# Shaping a minibinder against a DUF6879 protein

A tryptophan lies on a strand of the target, a DUF6879 domain-containing protein from Nocardiopsaceae, where a helix, a strand and a loop of an 82-residue minibinder all meet it.

Target sequence: MSDTDWGARVRAATAEGRRFDRVHVVAEPLTDYIRFECAWGYRRNSAAGERIRILPVKQGEWPEAIPAFDYWLFDSHKLLLMNYADDGSLVSTEIVDDPAEIVRANVWRDRALHLSIPFTEYAAQFDDYMRPR

Starting binder: MSEDDEVFNIKAPKDLGEDSEVVKTAREALNLILDLAKESDEVIKDHALDFLSFDPDLFQIGDDDVEIEQTDNGVRIILKRR

Predicted structure:
């Protein structure tokens, strides 16, 4: 099994004790996009040492303290927001300097980790849904 | 190859130039993520959208599986049909 460039970075970093985590909040039934990411991206990156977790949600049952937007959090204090339009277009990125927002992001991260399940456990439940077409 | 030498160079869509603002925005977002990740001991991404995001992971799957598309609002990533 060969690594992608990102996978090689993750493998080297986790071997040195650094942590790469991802939580993906997914609405069921899964879209083709989510199936693609699970089947081709997340299996490879999980094998490289990225700790990938899934938080499945039903429509109308969005969990408290879980934002409906994408962000990255680095070393618990550097917050990067990814601003997308409704059509999926990237509009801008923003590094957030406000300490109150950074504290809030730490709450978001902890809640997402608490509510999610490991990707491999999730994928085992829905192997037919995860297979590439 | 050294990690310092790796930079994403997203191909411009056929109807856009390499210097278009939306292509520059996409390249800047990916390079920013890579730069921050290189210097961090802990990285987490929380992903809550059900469309493709600008994520180094997707571009490592390769140009054969994804492409970028210009929209009225910017640029987005879509799956290639196979």

That tryptophan is target W72. Beside it, the binder's second strand pairs through its backbone with target residues R19 to V25 on one side and Y71 to D75 on the other. All structures and binding changes here are computed, not measured. Each trial modifies the baseline, the best design so far, which carries forward until another beats it.

## Trial 1: N9D+A29T

Binder N9, on the first strand, has no steady target contact, while helix residue A29 grazes target M82, L90 and T93. Does this pair affect binding?

Prediction: It seems to: binding improves greatly, and this becomes the baseline.

The pose shifts. T29 packs on target M82 and L90, D9 forms a backbone hydrogen bond with target D32 despite their like charges, and binder F8 settles against target D32, R35 and F36. Threonine may fill its space better than alanine, but neither substitution is tested alone.

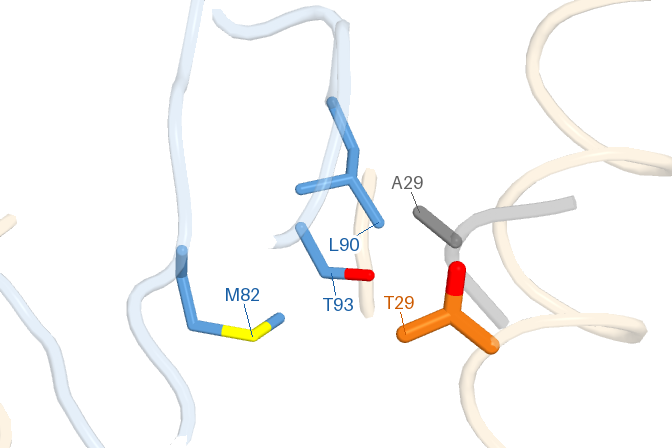
A29T beside target M82, L90 and T93, with the old side chain gray, the new one orange and target residues blue. Dashes in these pictures mark polar contacts in a single prediction; some don't hold up in repeat predictions, and the text doesn't count them.

## Trial 2: I33T+D50Q+D63T

Binder helix residue I33 packs on target W72, F74 and L80. In the loops, D50 hydrogen-bonds to target H24 and T31, and D63 forms a salt bridge with target R44. Which direction does binding move?

Prediction: Sharply downward, with no reliable pose.

The new contacts cannot be read. A smaller, polar threonine probably suits the hydrophobic patch poorly, though removing either aspartate could also matter.

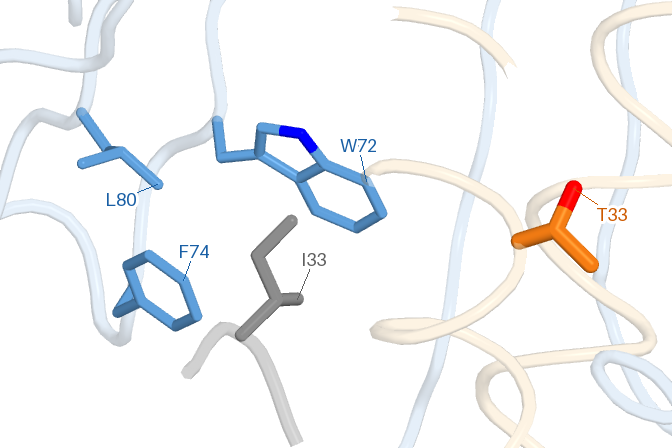
I33T, laid onto the baseline pose, near target W72, F74 and L80.

## Trial 3: A37K+D57N

Binder helix residue A37 packs on target F20 and makes a backbone hydrogen bond with R18. Loop residue D57 bonds to the backbone of target D5. True or false: these substitutions would boost affinity.

Prediction: False; affinity falls steeply, and the binder's placement becomes uncertain.

A long, charged lysine plausibly cannot fit where alanine meets an aromatic ring, but D57N may share the blame.

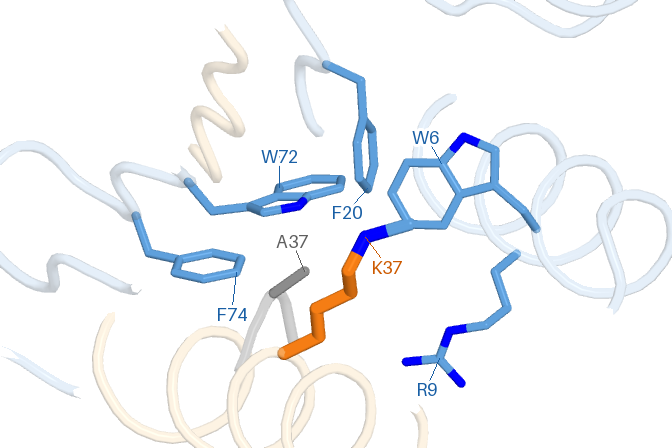
A37K among target W6, R9, F20, W72 and F74.

## Trial 4: V7E+S40D+R81A

Binder V7, on the first strand, brushes target D32 and R35. Loop residue S40 rests on target F74, and R81 has no lasting contact. Does this set give better affinity than the baseline?

Prediction: No, far poorer affinity, without a trustworthy pose.

Both new acids would sit near target acids, E7 by D32 and D40 by D75, so repulsion is one possible cause.

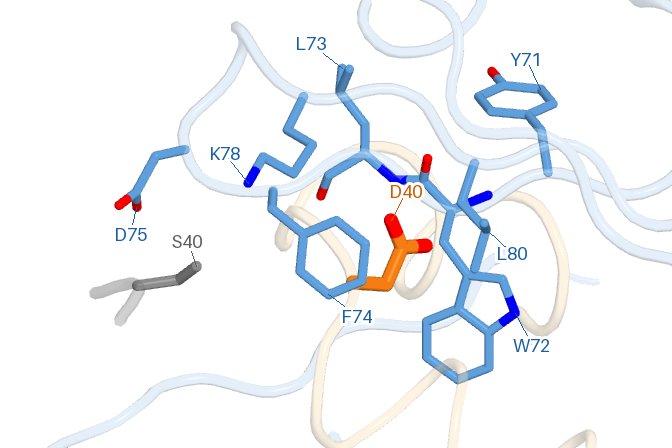
S40D, superimposed on the baseline pose, near target F74, D75 and K78.

## Trial 5: E6Y+A12K+D50E

Binder strand residue E6 has no steady contact, and loop residue A12 skims target D87. D50 bonds to target H24 and T31 and packs on Y33 and I34. Is binding affected?

Prediction: It seems so: binding weakens.

Y6 reaches target M130 and R131, K12 finds no partner, and E50 moves to target A27. Binder L49 and F51 lose packing too, suggesting that the longer acid disturbs its loop.

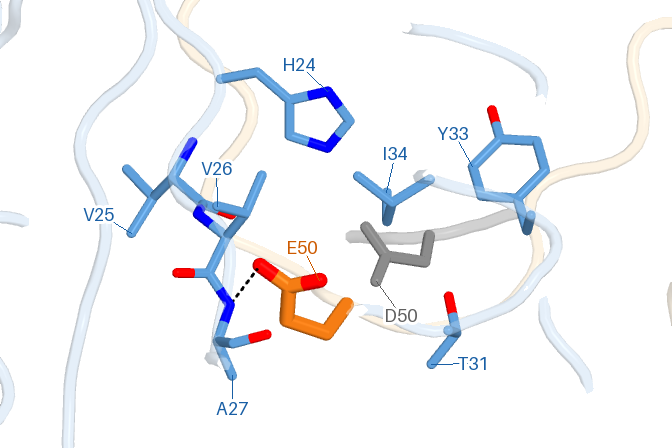
D50E near target H24, A27, T31, Y33 and I34.

## Trial 6: A48V+S53Y+I77W

Binder loop residue A48 packs on target W62, A68 and F69, while S53 bonds to the backbone of target G88 and L90. Strand residue I77 touches target F36. Which way does binding go?

Prediction: Downward.

V48 adds target V25 and W77 stays on F36, but Y53 only grazes G88, and binder D50 loses its hydrogen bonds. The added bulk may cost the loop its polar anchors.

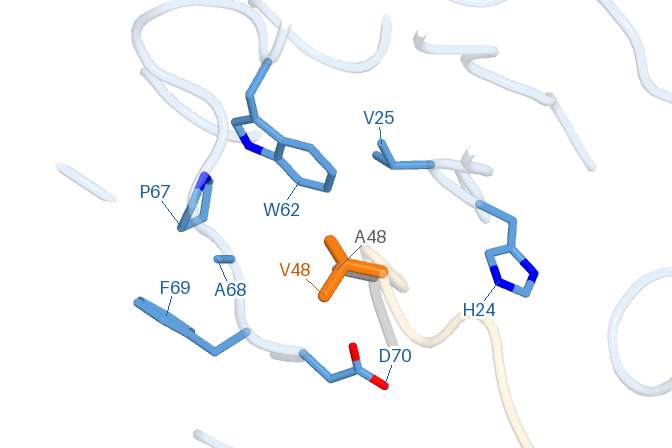
A48V beside target V25, W62, A68 and F69.

## Trial 7: E6K+R81E

Neither binder E6, on the first strand, nor R81, near the chain's end, touches the target steadily. True or false: reversing both charges would raise affinity.

Prediction: False; affinity stays level.

K6 packs on target M130 and E81 remains free. These positions probably lie too far out for their charges to count for much.

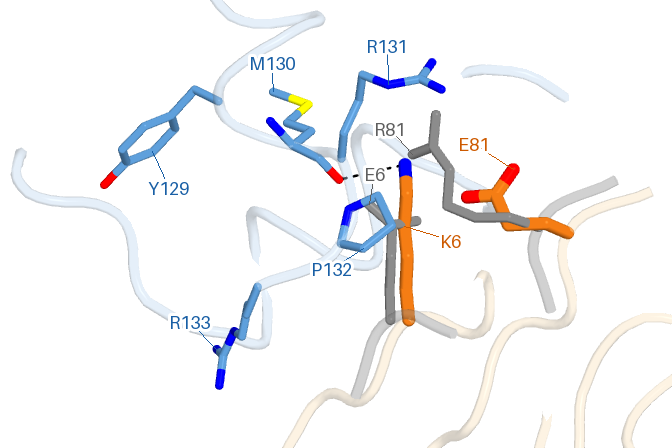
E6K+R81E near target M130, R131 and R133.

## Trial 8: K38E+D46I+H47P

Binder helix residue K38 barely reaches target R18. On the second strand, D46 packs on and bonds to target Y71, and H47 pairs with the backbone of V23 and V25. Does the variant outdo the baseline?

Prediction: No, about equal affinity.

E38 forms a salt bridge with target R18, and I46 packs on V23, Y71, R109 and A112. Proline, lacking a backbone NH, loses the pairing with V23. Gains and losses may cancel.

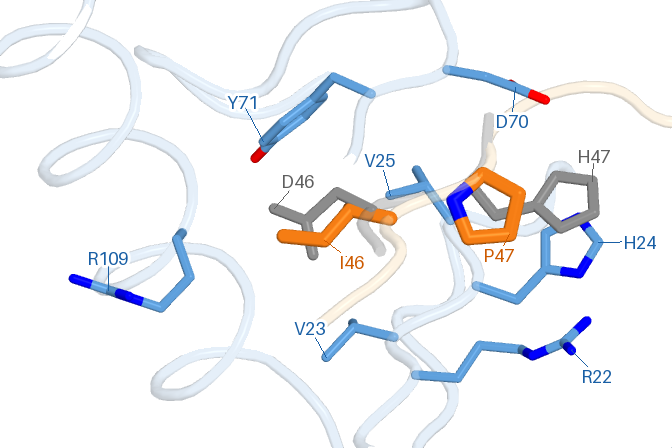
D46I+H47P beside target R22, V23, H24, V25 and Y71.

## Trial 9: K45Q+D46I+F51M

Binder strand residue K45 forms a salt bridge with target D70 but lies near the positive R22. D46 meets target Y71, and loop residue F51 packs on Y84 and G88. Do these substitutions alter binding?

Prediction: They seem to: binding improves, making this the new baseline.

Q45 hydrogen-bonds to target R22, I46 packs on V23 and Y71, and M51 keeps G88. Backbone pairing survives. Relief of charge repulsion and better hydrophobic packing are plausible reasons, though no substitution can take sole credit.

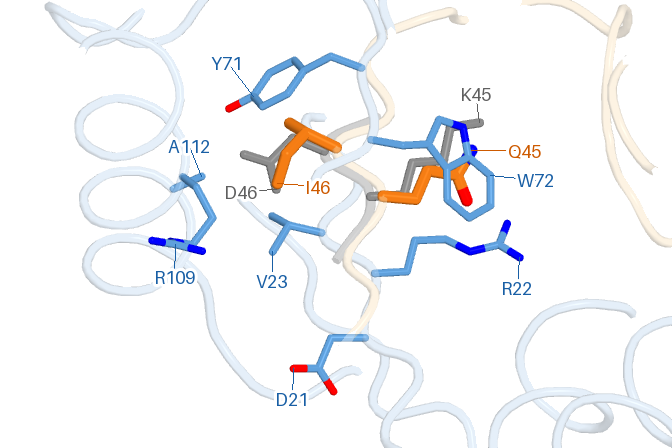
K45Q+D46I against target R22, V23, Y71 and W72.

## Trial 10: S40L+L58M

In the binder's loops, S40 lies against target F74, and L58 has no steady partner. Where does binding move?

Prediction: Downward.

L40 touches target F74 and D75, M58 grazes E37, and binder D57 loses its bond to target N45. Together with the S40D trial, this hints that the turn after the helix prefers a small residue.

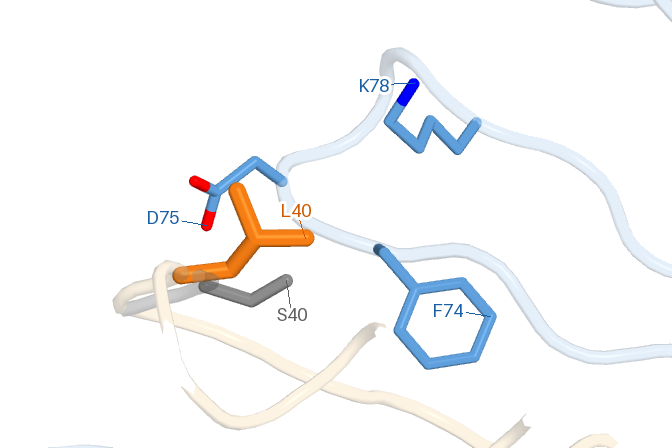
S40L beside target F74, D75 and K78.

## Trial 11: L58R+Q60E

Binder L58 has no regular contact, while Q60, in the same loop, packs on and bonds to target D5. True or false: this pair would strengthen binding.

Prediction: False; affinity holds steady.

R58 gains a salt bridge with target E37 and hydrogen bonds to G41 and N45. However, it approaches target R22, and E60 nears target D3, so like charges may offset the gain.

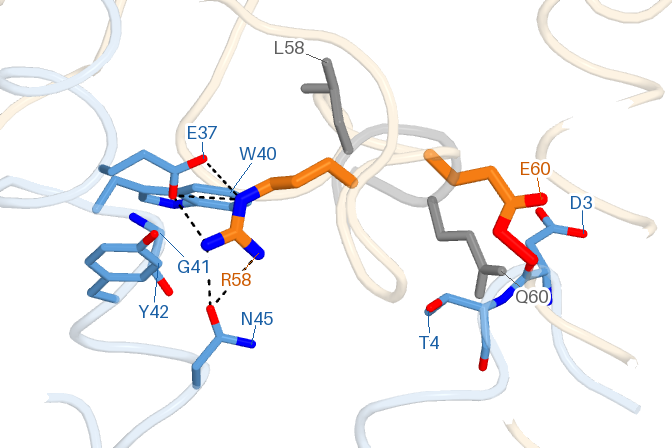
L58R+Q60E near target D3, E37, G41 and N45.

## Trial 12: L36M+R81H

Binder helix residue L36 packs on target F74 and K78, and R81 now sits near target R131. Is affinity better than the baseline's?

Prediction: No, much the same.

M36 keeps both partners, as suits a similar hydrophobic side chain. H81 leaves the like charge behind, with no evident benefit.

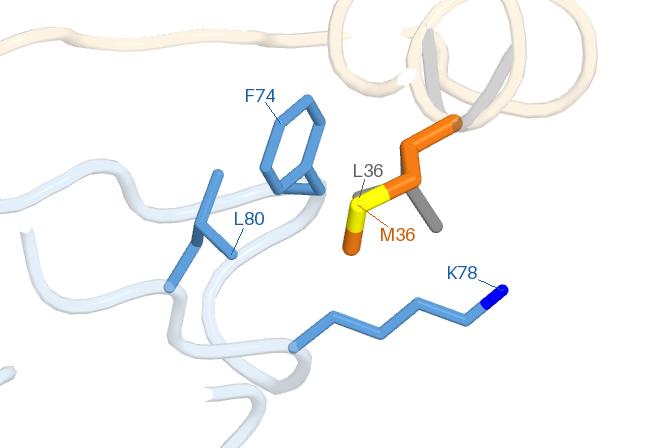
L36M beside target F74, K78 and L80.

## Trial 13: I44F+M51H

Binder strand residue I44 packs on target D21, L73, R109 and L113, and loop residue M51 on G88. Does the pair make a difference?

Prediction: It seems to: binding weakens.

F44 extends to target V23 and Y71, and H51 stays on G88, but binder Q45 loses its bond to target R22. Either substitution could be responsible, and the wider contact evidently guarantees nothing.

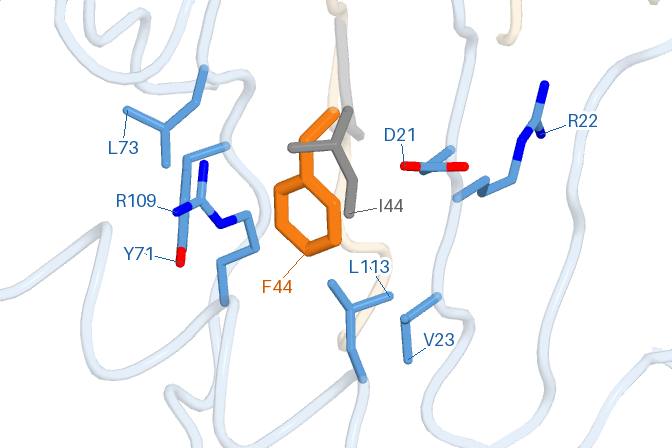
I44F among target D21, V23, Y71, L73, R109 and L113.

## Trial 14: L49V+F54Y+Q60M

In the binder's long loop, L49 packs on target Y84, F54 on M82, Y84 and L90, and Q60 bonds to D5. Which direction does binding take?

Prediction: Neither; it stays flat.

V49 keeps Y84 and its backbone bonds, Y54 loses steady contact, and M60 only brushes target D3. New contacts from binder K11, P13 and V22 to target D86, D87 and S89 may compensate.

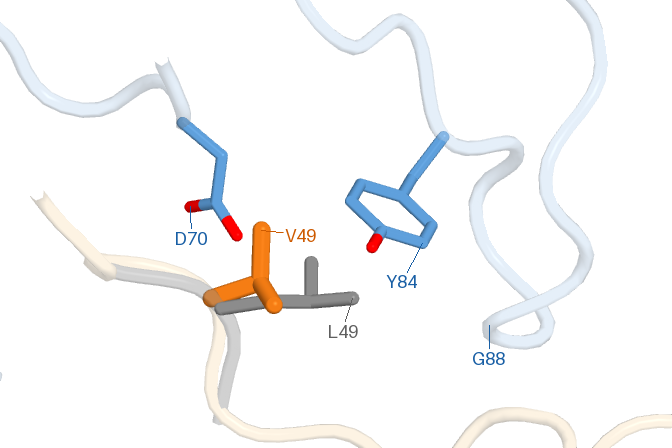
L49V near target D70, Y84 and G88.

## Trial 15: L36F+D55Q

Binder L36 rests on target F74 and K78, while loop residue D55 lies near the like-charged target E37. True or false: these substitutions would lift affinity.

Prediction: False; affinity is about unchanged.

Binder F36 adds target I95, and Q55 bonds to E37, but binder S40 and F54 lose some packing. Position 36 appears to tolerate various hydrophobic shapes.

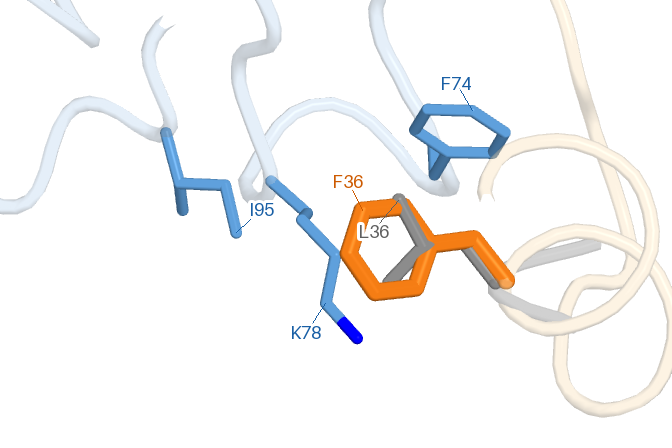
L36F against target F74, K78 and I95.

## Trial 16: I33F+A37T+E42R

On the binder's helix, I33 packs on target W72, F74 and L80, and A37 on F20. Strand residue E42 lies against target R19. Does this set beat the baseline?

Prediction: No, poorer affinity.

F33 retains only W72, T37 keeps its contacts, and R42 puts a positive charge beside R19. Binder L30 and L34 come away from target W6. A displaced helix and charge repulsion could both contribute.

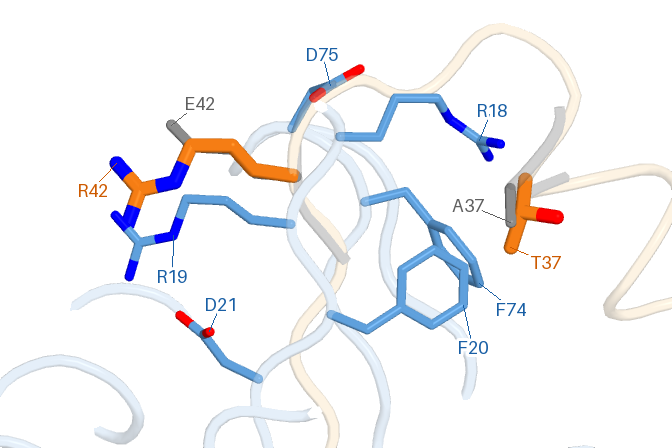
E42R+A37T near target R18, R19, F20 and D75.

## Trial 17: A12H+F54L

Binder loop residue A12 grazes target D87, and F54 packs on M82, Y84 and L90. Does binding respond?

Prediction: It seems to: binding weakens.

H12 still only grazes D87. L54 loses its hold, and binder S53 slips from target Y84 and G88. The loop may prefer an aromatic residue, but Y54 also lost contact without a net penalty, so contacts alone do not explain this.

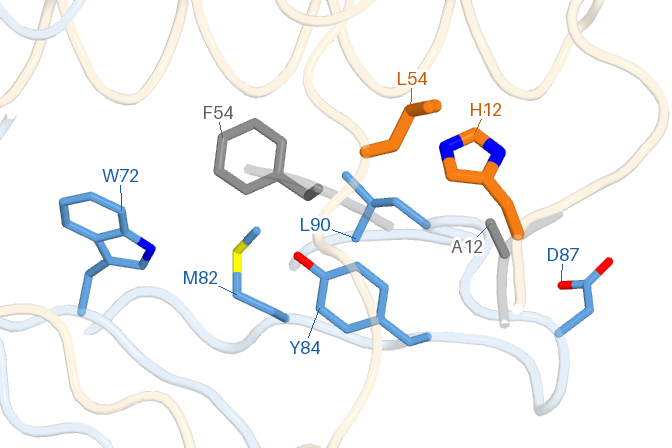
F54L+A12H near target M82, Y84, D87 and L90.

## Trial 18: I44F+I46D+Q60G

Binder strand residue I44 packs on target D21, L73, R109 and L113, and I46 on V23 and Y71. Loop residue Q60 bonds to target D5. Which way does binding shift?

Prediction: Nowhere; it stays about level.

F44 reaches V23 and Y71, D46 gives up V23, and G60 loses contact. Phenylalanine may cover for the missing isoleucine. Neither I44F nor aspartate at 46 looks harmful in every setting.

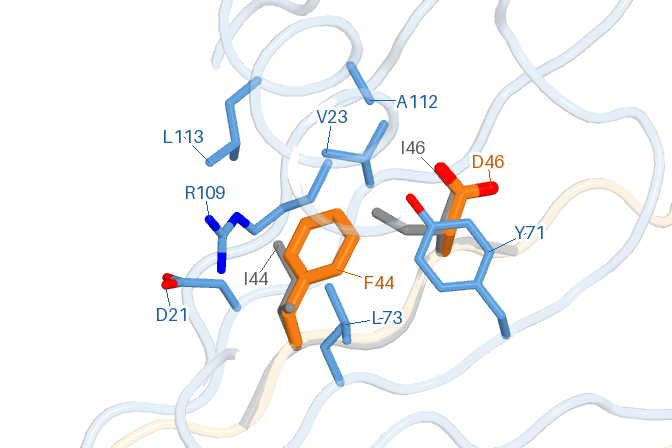
I44F+I46D beside target V23, Y71, L73, R109 and L113.

## What the predictions favor

The best design comes from trial 9 and carries N9D+A29T+K45Q+D46I+F51M. It has a confidently modelled interface and is predicted to bind far better than the start.

Final binder: MSEDDEVFDIKAPKDLGEDSEVVKTARETLNLILDLAKESDEVIQIHALDMLSFDPDLFQIGDDDVEIEQTDNGVRIILKRR

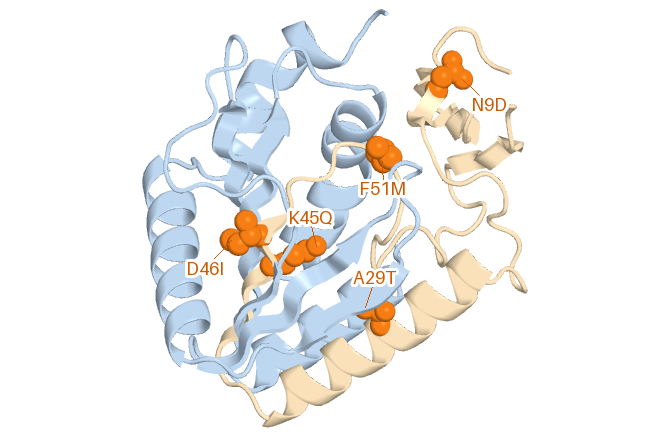
The whole final complex, with the target pale blue, the binder pale orange and the side chains that differ from the start as orange spheres.

Because substitutions came in groups, preferences at single positions are inferences. The predictions favor keeping binder residues 41 to 47 paired with the target's strands. Along that stretch, they suggest hydrophobic side chains at 43 and 44, a neutral hydrogen-bonding residue at 45 beside target R22, and packing on target V23 from 44 or 46. Proline at 47 costs a backbone bond, and a positive charge at 42 faces target R19.

On the helix, they favor threonine at 29 against target M82 and L90, isoleucine at 33 against W72, F74 and L80, and a hydrophobic residue at 36. Positions 37 and 40 seem best kept small and uncharged. Binder F8 and I10 supply further hydrophobic packing on target D32 and F36.

In the long loop, the predictions lean toward keeping D50, a small polar residue at 53 and an aromatic one at 54. Avoid adding bulk merely to gain contacts, and expect little from charge changes at peripheral positions such as 6 and 81.